A tryptophan sits on a strand at this site on the addiction module toxin RelE from Actinopolyspora, beside helices bearing both hydrophobic and charged side chains. The binder is an antibody Fv, numbered sequentially along each chain. All structures and binding effects here are predictions, and experiments might show otherwise.

Target: MGRYFLRWGDVAEDAYKKLPGTQQRAVDKRMAQLAENPKDGSSYDPTTDRWTTTADSGSIMIVFALHDNTLRITILRLV

Starting design, our first baseline: VH: EVQLVESGGGLVQPGGSLRLSCAASGFDVNRNQIHWVRQAPGKGLEWVASIKLFLGITYYADSVKGRFTISADTSKNTAYLQMNSLRAEDTAVYYCARSELLGDDYSSGAIDYWGQGTLVTVSS VL: DIQMTQSPSSLSASVGDRVTITCRASQSIEDSLAWYQQKPGKAPKLLIYSADDLESGVPSRFSGSRSGTDFTLTISSLQPEDFATYYCQQYYSYKFPWTFGQGTKVEIK

In silico complex, binder last:
């Protein structure tokens, strides 16, 4: 599937597992898109070197780190 | 044609280890959820572990947590169940099973394909 | 954890009979209920998902329904190939553990 490998920080993984099933499904779909093209539909903050995207019609914010040279995405927070 | 083929079952002593394999064809394990479900002789079905490999998220039944590890290798399109510290109550046929990762909200939890099963017997 | 209470544990029936199997969830699972058929020595097979949606390739004599937390699998006219054990399974909100009913063995009379 996508060009990028996903990893989860412990906090983000715990938050994901606590989401209602419909929100988990929305996150799953967004993660599949993110792995193909992480910058599309995402915002970059150069101050923190962090990316933000949304899922579930904007109700879930996903903060991630992007490592283009190793093709890795690290999911840091779900808000 | 979707297929799941389990292997690696056998006879093992209590406290021993086995690694089960689930070779998948006709679909990409990375785009789906893979489950291990077991059935003790003459008993019903019991969920054991699940992986959303693409996301790197795993889940375990309380009875196996800390002893079993579900994993997968995308290059081989194969899922695994590493079973350590085996007990007599782990004796069962172990099924590998699939559910869709990106299907409809309610159908994504339904298991639509099962392997043939592999027997694990834990006995002195 | 969500408990699935399935009844009866077994039944005997003749070809052509209408067969009804029930499954009760200990709390609301909405429509997140699947039914499986298992023949001796074989893996389970999905019949019904989302409480009442028929899986592709499954004969139309199988149907599912929901009333609150009570779920029913119906076989309208039992065929020889339908003698098997049937399981319900909940998959509500991705909450683990996923739990199965205890099974219903349908035997030939």
């Amino acid at each position: 599937m996508g060009r990028y490998f996903l990893r989860w920080g412990d906090v983000a993984e715990d938050a994901y597992k606590k989401l209602p099933g419909t929100q988990q499904r929305a996150v799953d779909k967004r993660m599949a898109q993110l792995a193909e093209n992480p910058k599309d539909g995402s915002s970059y903050d150069p101050t923190t070197d962090r990316w933000t995207t949304t899922a579930d019609s904007g109700s879930i914010m996903i903060v991630f780190a992007l490592h283009d040279n190793t093709l890795r995405i690290t999911i840091l927070r779900l808000v | 044609e979707v297929q799941l083929v389990e292997s690696g079952g056998g006879l093992v002593q209590p406290g021993g280890s086995l690694r089960l394999s689930c070779a998948a064809s006709g679909f990409d394990v990375n785009r789906n959820q893979i489950h291990w479900v077991r059935q003790a002789p003459g008993k019903g079905l019991e969920w054991v572990a699940s992986i959303k490999l693409f996301l790197g998220i795993t889940y375990y039944a309380d009875s196996v947590k800390g002893r079993f590890t579900i994993s997968a290798d995308t290059s081989k399109n194969t899922a695994y169940l590493q079973m350590n510290s085996l007990r007599a109550e782990d004796t069962a046929v172990y099924y590998c099973a699939r559910s869709e990762l990106l299907g409809d909200d309610y159908s994504s939890g339904a298991i639509d394909y099962w392997g043939q099963g592999t027997l694990v017997t834990v006995s002195s | 954890d969500i408990q699935m209470t399935q009844s009866p544990s077994s039944l005997s029936a003749s070809v052509g009979d209408r067969v009804t199997i029930t499954c009760r969830a200990s709390q609301s699972i909405e429509d997140s209920l699947a039914w499986y058929q298992q023949k001796p020595g074989k893996a389970p097979k999905l019949l019904i998902y989302s409480a009442d949606d028929l899986e592709s390739g499954v004969p139309s004599r199988f149907s599912g329904s929901r009333s609150g937390t009570d779920f029913t699998l119906t076989i309208s006219s039992l065929q020889p190939e339908d003698f098997a054990t049937y399981y319900c399974q909940q998959y509500y909100s991705y909450k683990f553990p996923w739990t199965f009913g205890q099974g219903t063995k349908v035997e030939i009379k």

## Variant 1

The swaps are heavy-chain N30K, R31N and K52S. N30 grazes target M1, R31 has no steady partner, and K52 makes a hydrogen bond to target Y16 and a salt bridge to target D28. Predicted affinity drops sharply. No reliable pose emerges, plausibly because serine lacks lysine's reach and charge, though the other swaps may contribute.

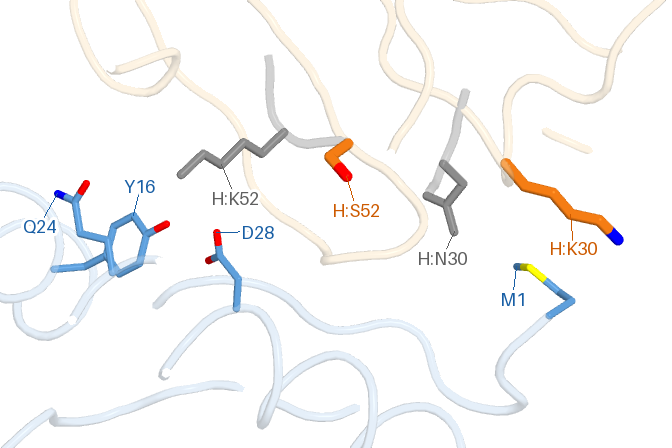
Heavy-chain K52S and N30K, old side chains gray and new orange, with target M1, Y16, Q24 and D28 in blue. Here and below, any dashes link polar atoms that lie close in one sampled model; the text follows the consensus of the predictions, so the two can differ.

## Variant 2

Heavy-chain L101I and G103Y come with light-chain Y94H. L101 rests on target D28, the G103 backbone hydrogen-bonds to target R25, and Y94 lies against target Q24 and R25. This mutant should bind far less avidly than the baseline. Its placement is uncertain; a ring replacing glycine may crowd CDR-H3.

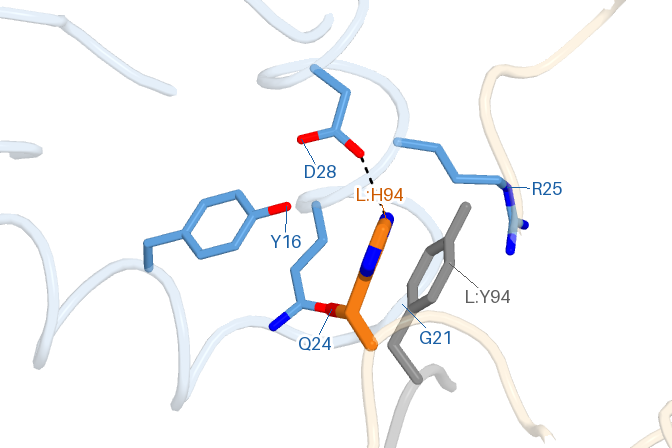
Light-chain Y94H near target G21, Q24 and R25.

## Variant 3

Next are heavy-chain F54Y, L101Y and G103N. F54, in CDR-H2, nestles against target L6, M31 and A32, while L101 and G103 meet target D28 and R25. The modelled outcome for engagement is a large loss. No pose is dependable, and one possible cost is bringing a hydroxyl into a hydrophobic patch.

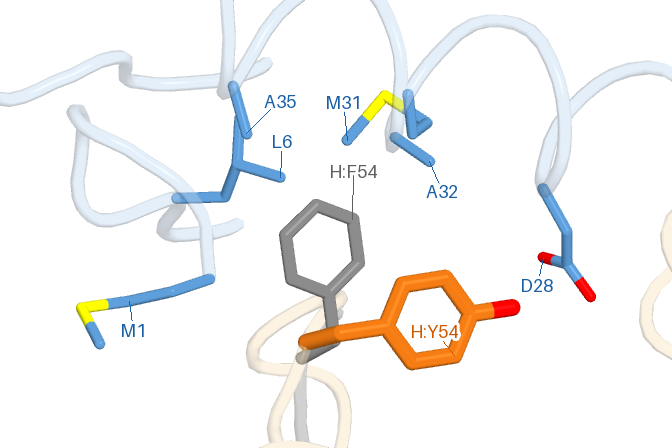
Heavy-chain F54Y beside target L6, M31 and A32.

## Variant 4

Take heavy-chain R31L and D104Y with light-chain S93G. R31 has no lasting contact, the D104 backbone hydrogen-bonds to target R25, and S93 brushes target G21. The prediction classes this variant as affinity-reducing. Its contacts are unresolved, but removing an acid near an arginine may sacrifice electrostatic attraction.

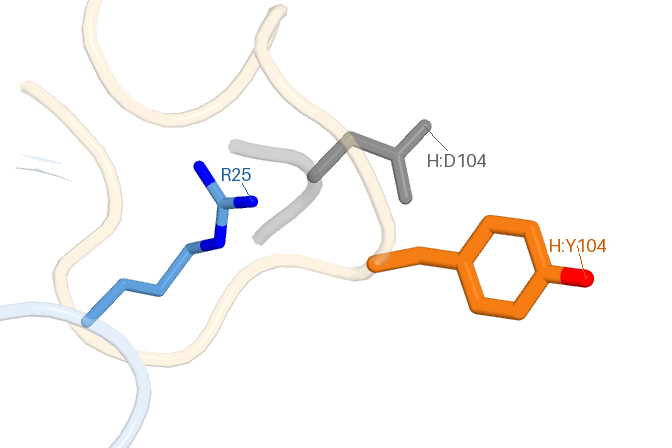
Heavy-chain D104Y with target R25.

## Variant 5

Heavy-chain Y106P joins light-chain E30D and S93D. Neither Y106 nor E30 steadily touches the target, and S93 only skims target G21. Predicted affinity rises, and all three swaps enter the baseline.

P106 now grazes target R25, and D93 grazes target Q24. Heavy-chain K52 gains a hydrogen bond to target Q24, while heavy-chain L101 loosens from target D28. Proline may steady CDR-H3 by restricting its backbone, and the added acid may suit this basic stretch of target, but no swap is tested alone.

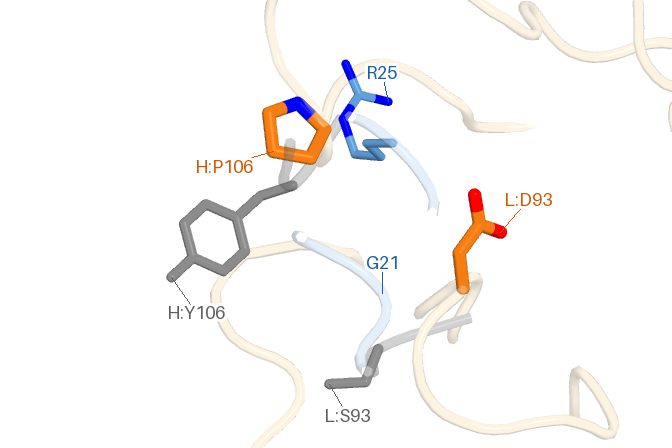
Heavy-chain Y106P and light-chain S93D with target G21 and R25.

## Variant 6

Consider heavy-chain N30Q, L55V and I57T. N30 brushes target R3. L55 hydrogen-bonds through its backbone to target W8 and leans on target D28 and M31; I57 covers target W8, E13, Y16 and K17. The mutant is expected to bind much less avidly. It finds no convincing pose, perhaps because two shorter side chains, one polar, leave the surface around W8 poorly covered.

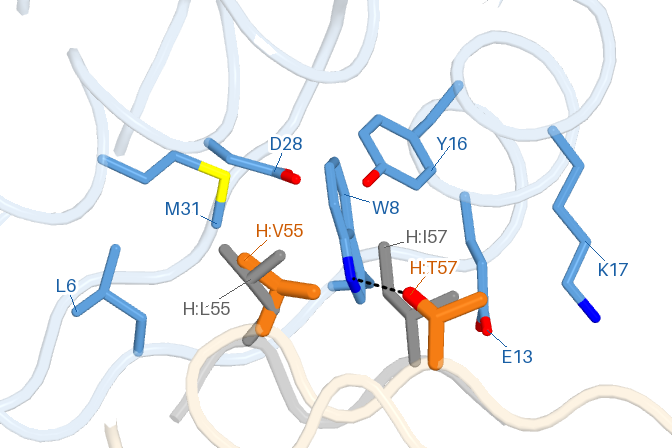
Heavy-chain L55V and I57T among target W8, Y16, K17 and M31.

## Variant 7

Heavy-chain N30S and G103P accompany light-chain Y94F. N30 skims target R3, G103 lightly meets target R25 and K29, and Y94 rests on target G21 in this baseline. Computed engagement suffers a large loss. The new contacts cannot be assigned; proline may forbid a backbone shape that glycine allows.

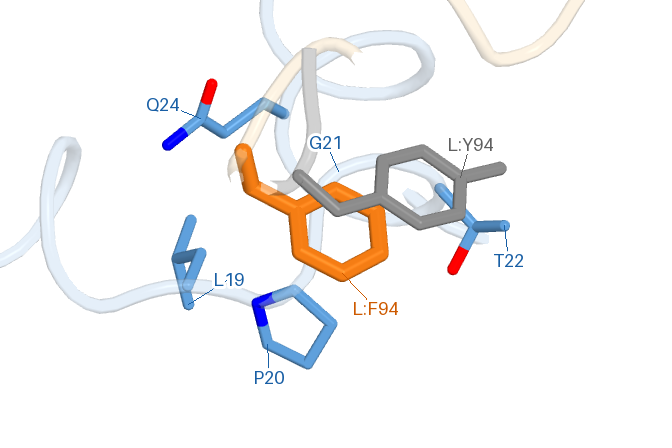
Light-chain Y94F, laid onto the earlier design's pose, near target P20, G21 and Q24.

## Variant 8

Here we have heavy-chain I57W, T58G and L102I. I57 sits against target W8, E13, Y16 and K17, the T58 backbone bonds to target K17, and L102 contacts target D28 and K29. The set is predicted to be strongly affinity-reducing. Without a trustworthy pose, we can only suspect that tryptophan is too bulky for isoleucine's place.

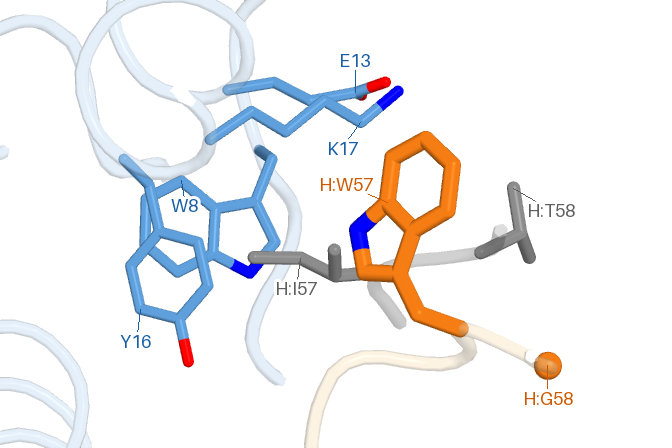
Heavy-chain I57W and T58G with target W8, E13, Y16 and K17.

## Variant 9

The swaps are heavy-chain D28G, R31S and F54W. Heavy-chain D28 has no steady contact, R31 lies near the like-charged target R3, and F54 occupies the target's L6, M31 and A32 patch. Predicted affinity falls steeply. The pose is unresolved, but an oversized indole could outweigh any relief of charge repulsion.

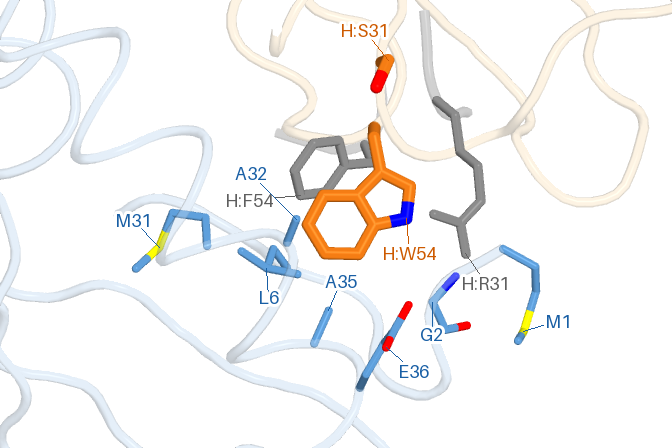
Heavy-chain F54W and R31S near target M1, L6, M31 and A32.

## Variant 10

Now try heavy-chain T58G, D104K and P106L. The T58 backbone bonds to target K17, D104 grazes target K29, and P106 grazes target R25. This mutant should bind less avidly than the baseline.

G58 keeps the hydrogen bond, which needs no side chain, and L106 settles against target R25, but K104 finds no partner. Reversing a charge beside basic target residues is a plausible cost, as is greater loop flexibility.

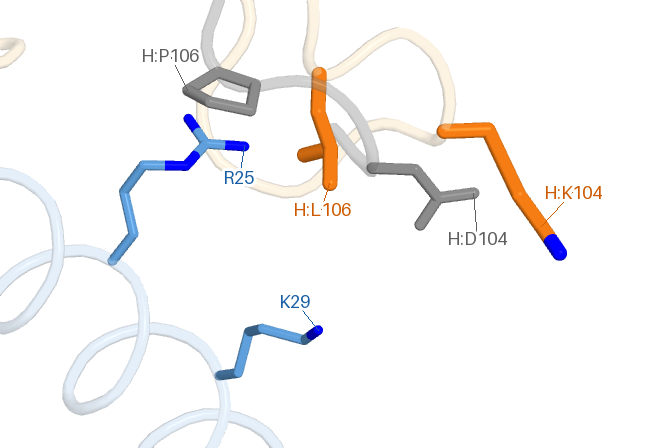
Heavy-chain P106L and D104K with target R25 and K29.

## Variant 11

Heavy-chain D28Y, L55G and L102H come together. The first position has no stable contact; L55 meets target W8, D28 and M31, and L102 lies along target D28 and K29. The expected outcome for engagement is a heavy loss. No clear pose remains, possibly because both leucines supplied nonpolar packing that glycine and histidine cannot replace.

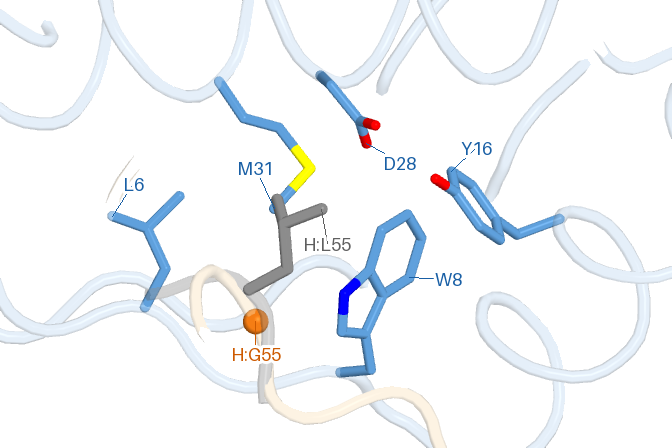
Heavy-chain L55G beside target W8, D28 and M31.

## Variant 12

Next come heavy-chain F54D, L55I and L101R. F54 and L55 both press on target M31 and its neighbours, while L101 just reaches target R25 and D28. The computed classification is strongly affinity-reducing. Placement is uncertain, although aspartate is a likely liability: burying a charge on a hydrophobic surface strips away its water with little in return.

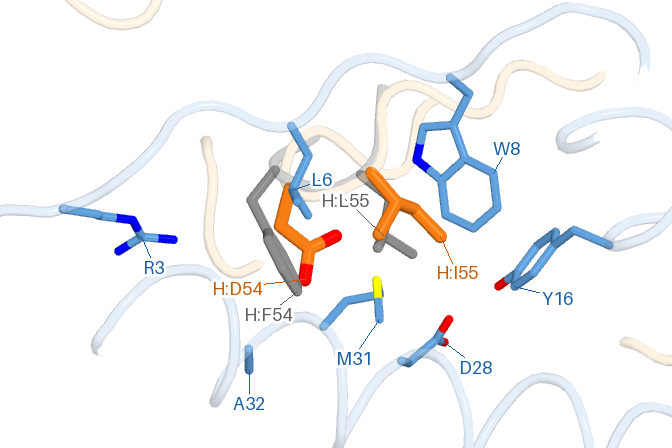
Heavy-chain L55I and F54D, overlaid on the earlier design's pose, with target L6, W8, M31 and A32.

## Variant 13

Heavy-chain D28T is a single swap in CDR-H1, where the aspartate has no steady target contact. Predicted affinity improves, and this becomes the baseline.

Threonine makes no steady contact either, and heavy-chain K52 loses its salt bridge to target D28. The contacts do not explain the gain.

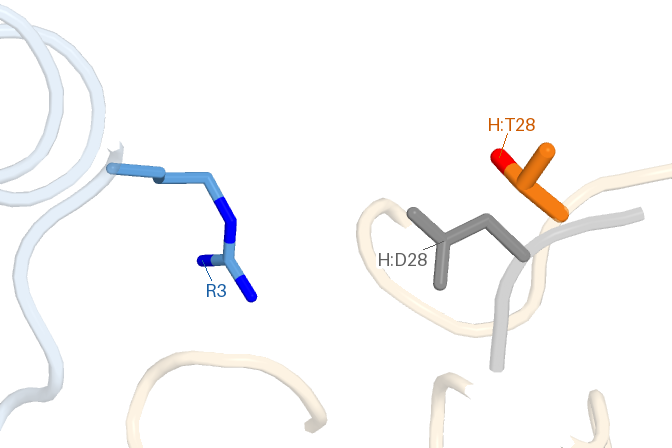
Heavy-chain D28T with target R3.

## Variant 14

Heavy-chain V29I and K52I join light-chain D53K. Of the old residues, only K52 steadily engages the target, hydrogen-bonding to its Y16 and Q24. The mutant is expected to bind far less avidly. No dependable pose appears. Isoleucine's side chain cannot hydrogen-bond, and together with the serine variant this suggests that position 52 needs a long polar reach.

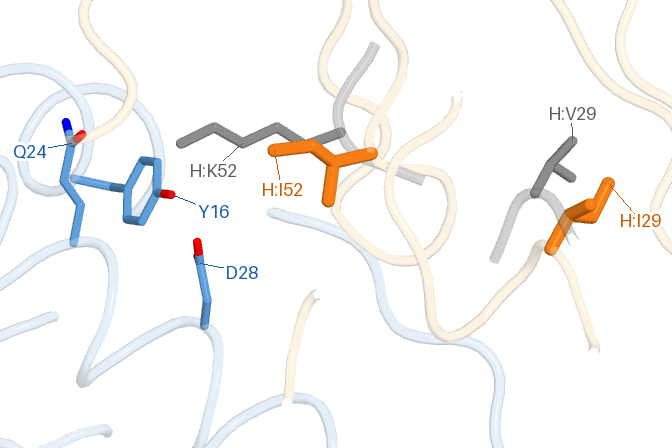
Heavy-chain K52I and V29I with target Y16, Q24 and D28.

## Variant 15

Take heavy-chain Q33R and P106Y with light-chain P97E. P106 rests against target R25 in the current baseline; the other two lack steady contacts. Modelled engagement declines greatly. The interface is unresolved, and removing two prolines may loosen both CDR3 loops.

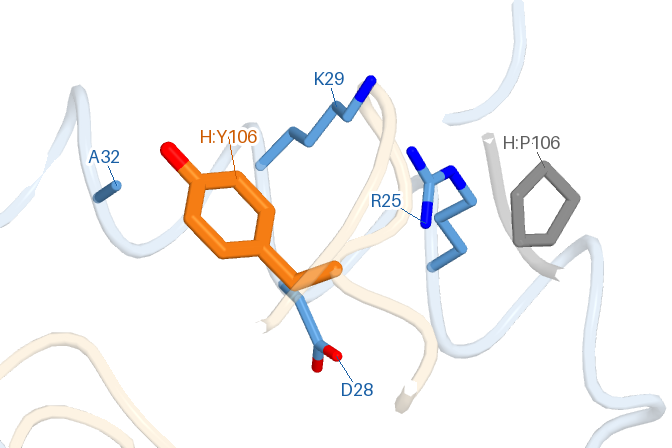
Heavy-chain P106Y, placed on the earlier design's pose, near target R25, D28 and K29.

## Variant 16

Heavy-chain G103W, D105Q and P106W all fall in CDR-H3. G103 brushes target R25 and K29, D105 has no regular partner, and P106 leans on target R25. The prediction is strongly affinity-reducing. There is no reliable pose; two indoles may overfill the space beside the target helix.

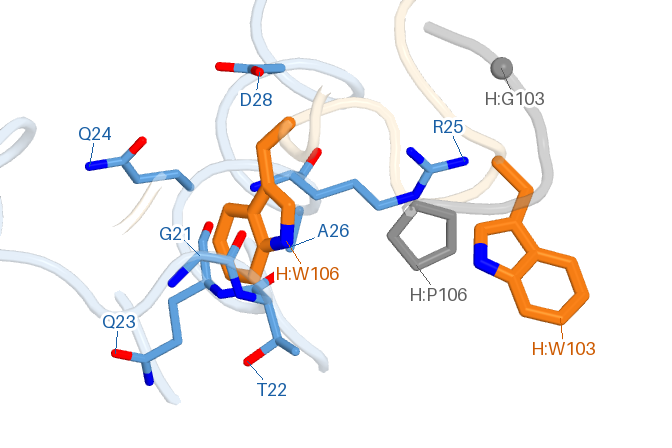
Heavy-chain P106W and G103W, superposed on the earlier design's pose, with target Q24, R25 and D28.

## Variant 17

Heavy-chain T28D, which restores the starting residue, comes with heavy-chain L53G and light-chain Y94R. Neither T28 nor L53 steadily contacts the target, while Y94 lies against target Q24 and R25. Predicted affinity increases, and all three swaps carry forward.

R94 rests on target G21 and R25, despite sharing the latter's charge. Heavy-chain D104 gains a salt bridge to R25, which may offset that repulsion, while heavy-chain P106 loses its packing there. Heavy-chain K52 trades its bond to target Q24 for packing against target Y16. G53 makes no steady contact but might let CDR-H2 settle differently; the credit cannot be divided.

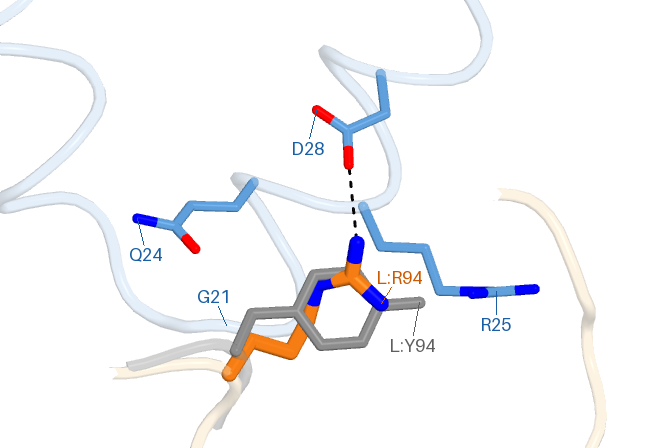
Light-chain Y94R with target G21, Q24, R25 and D28.

## Variant 18

Heavy-chain F54S and L55F accompany light-chain R94M. F54 covers target L6, M31 and A32, L55 meets target W8, D28 and M31, and R94 touches target G21 and R25. This mutant should bind much less avidly than the baseline.

F55 preserves leucine's contacts and M94 still lies on target R25, but S54 merely grazes target L6. Heavy-chain D104 loses its bridge to target R25, although heavy-chain P106 returns to that residue and heavy-chain K52 regains its bridge to target D28. Uncovering the hydrophobic patch seems the likeliest cost.

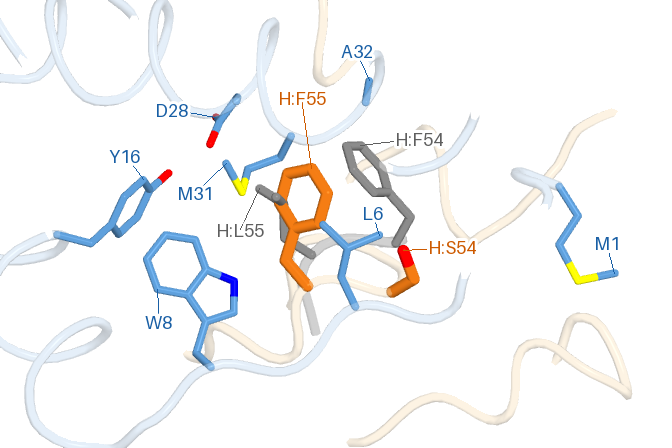
Heavy-chain L55F and F54S among target L6, W8, M31 and A32.

## What this target wants

The best design is variant 17, predicted to bind far better than the start. It carries heavy-chain L53G and Y106P with light-chain E30D, S93D and Y94R.

Final sequence: VH: EVQLVESGGGLVQPGGSLRLSCAASGFDVNRNQIHWVRQAPGKGLEWVASIKGFLGITYYADSVKGRFTISADTSKNTAYLQMNSLRAEDTAVYYCARSELLGDDPSSGAIDYWGQGTLVTVSS VL: DIQMTQSPSSLSASVGDRVTITCRASQSIDDSLAWYQQKPGKAPKLLIYSADDLESGVPSRFSGSRSGTDFTLTISSLQPEDFATYYCQQYYDRKFPWTFGQGTKVEIK

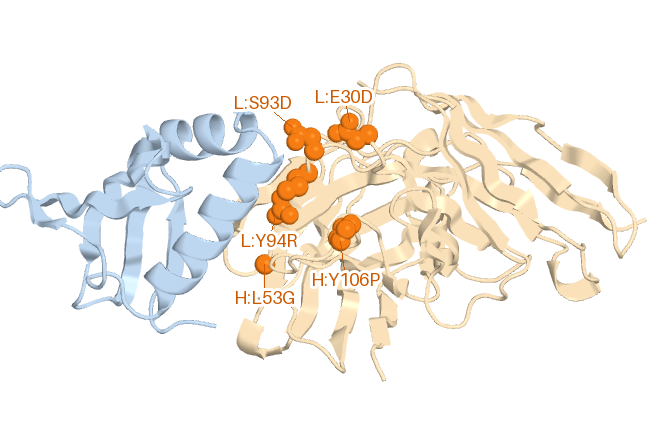
The final complex, target pale blue and binder pale orange, with side chains that differ from the start as orange spheres.

The predictions favor a hydrophobic core in heavy-chain CDR-H2: phenylalanine at 54 on target L6, M31 and A32, leucine at 55 on target D28 and M31, and isoleucine at 57 on target W8 and Y16. Hydrogen bonds frame it, from heavy-chain K52 to target Y16 and from the backbones of heavy-chain 55 and 58 to target W8 and K17.

Along the target helix bearing R25, D28 and K29, they favor heavy-chain leucine at 102, glycine at 103 and an acid at 104, which finally bridges to both basic residues, with proline nearby at 106. At the neighbouring edge, light-chain D93 and K95 bond to the backbone of target G21 and L19, and light-chain R94 supplies a long packing side chain.

They disfavor resizing or adding polarity to the hydrophobic core, removing heavy-chain K52 or D104, and giving heavy-chain 103 a side chain. Those warnings are inferences from grouped swaps. Every predicted gain keeps these residues and adjusts the positions around them.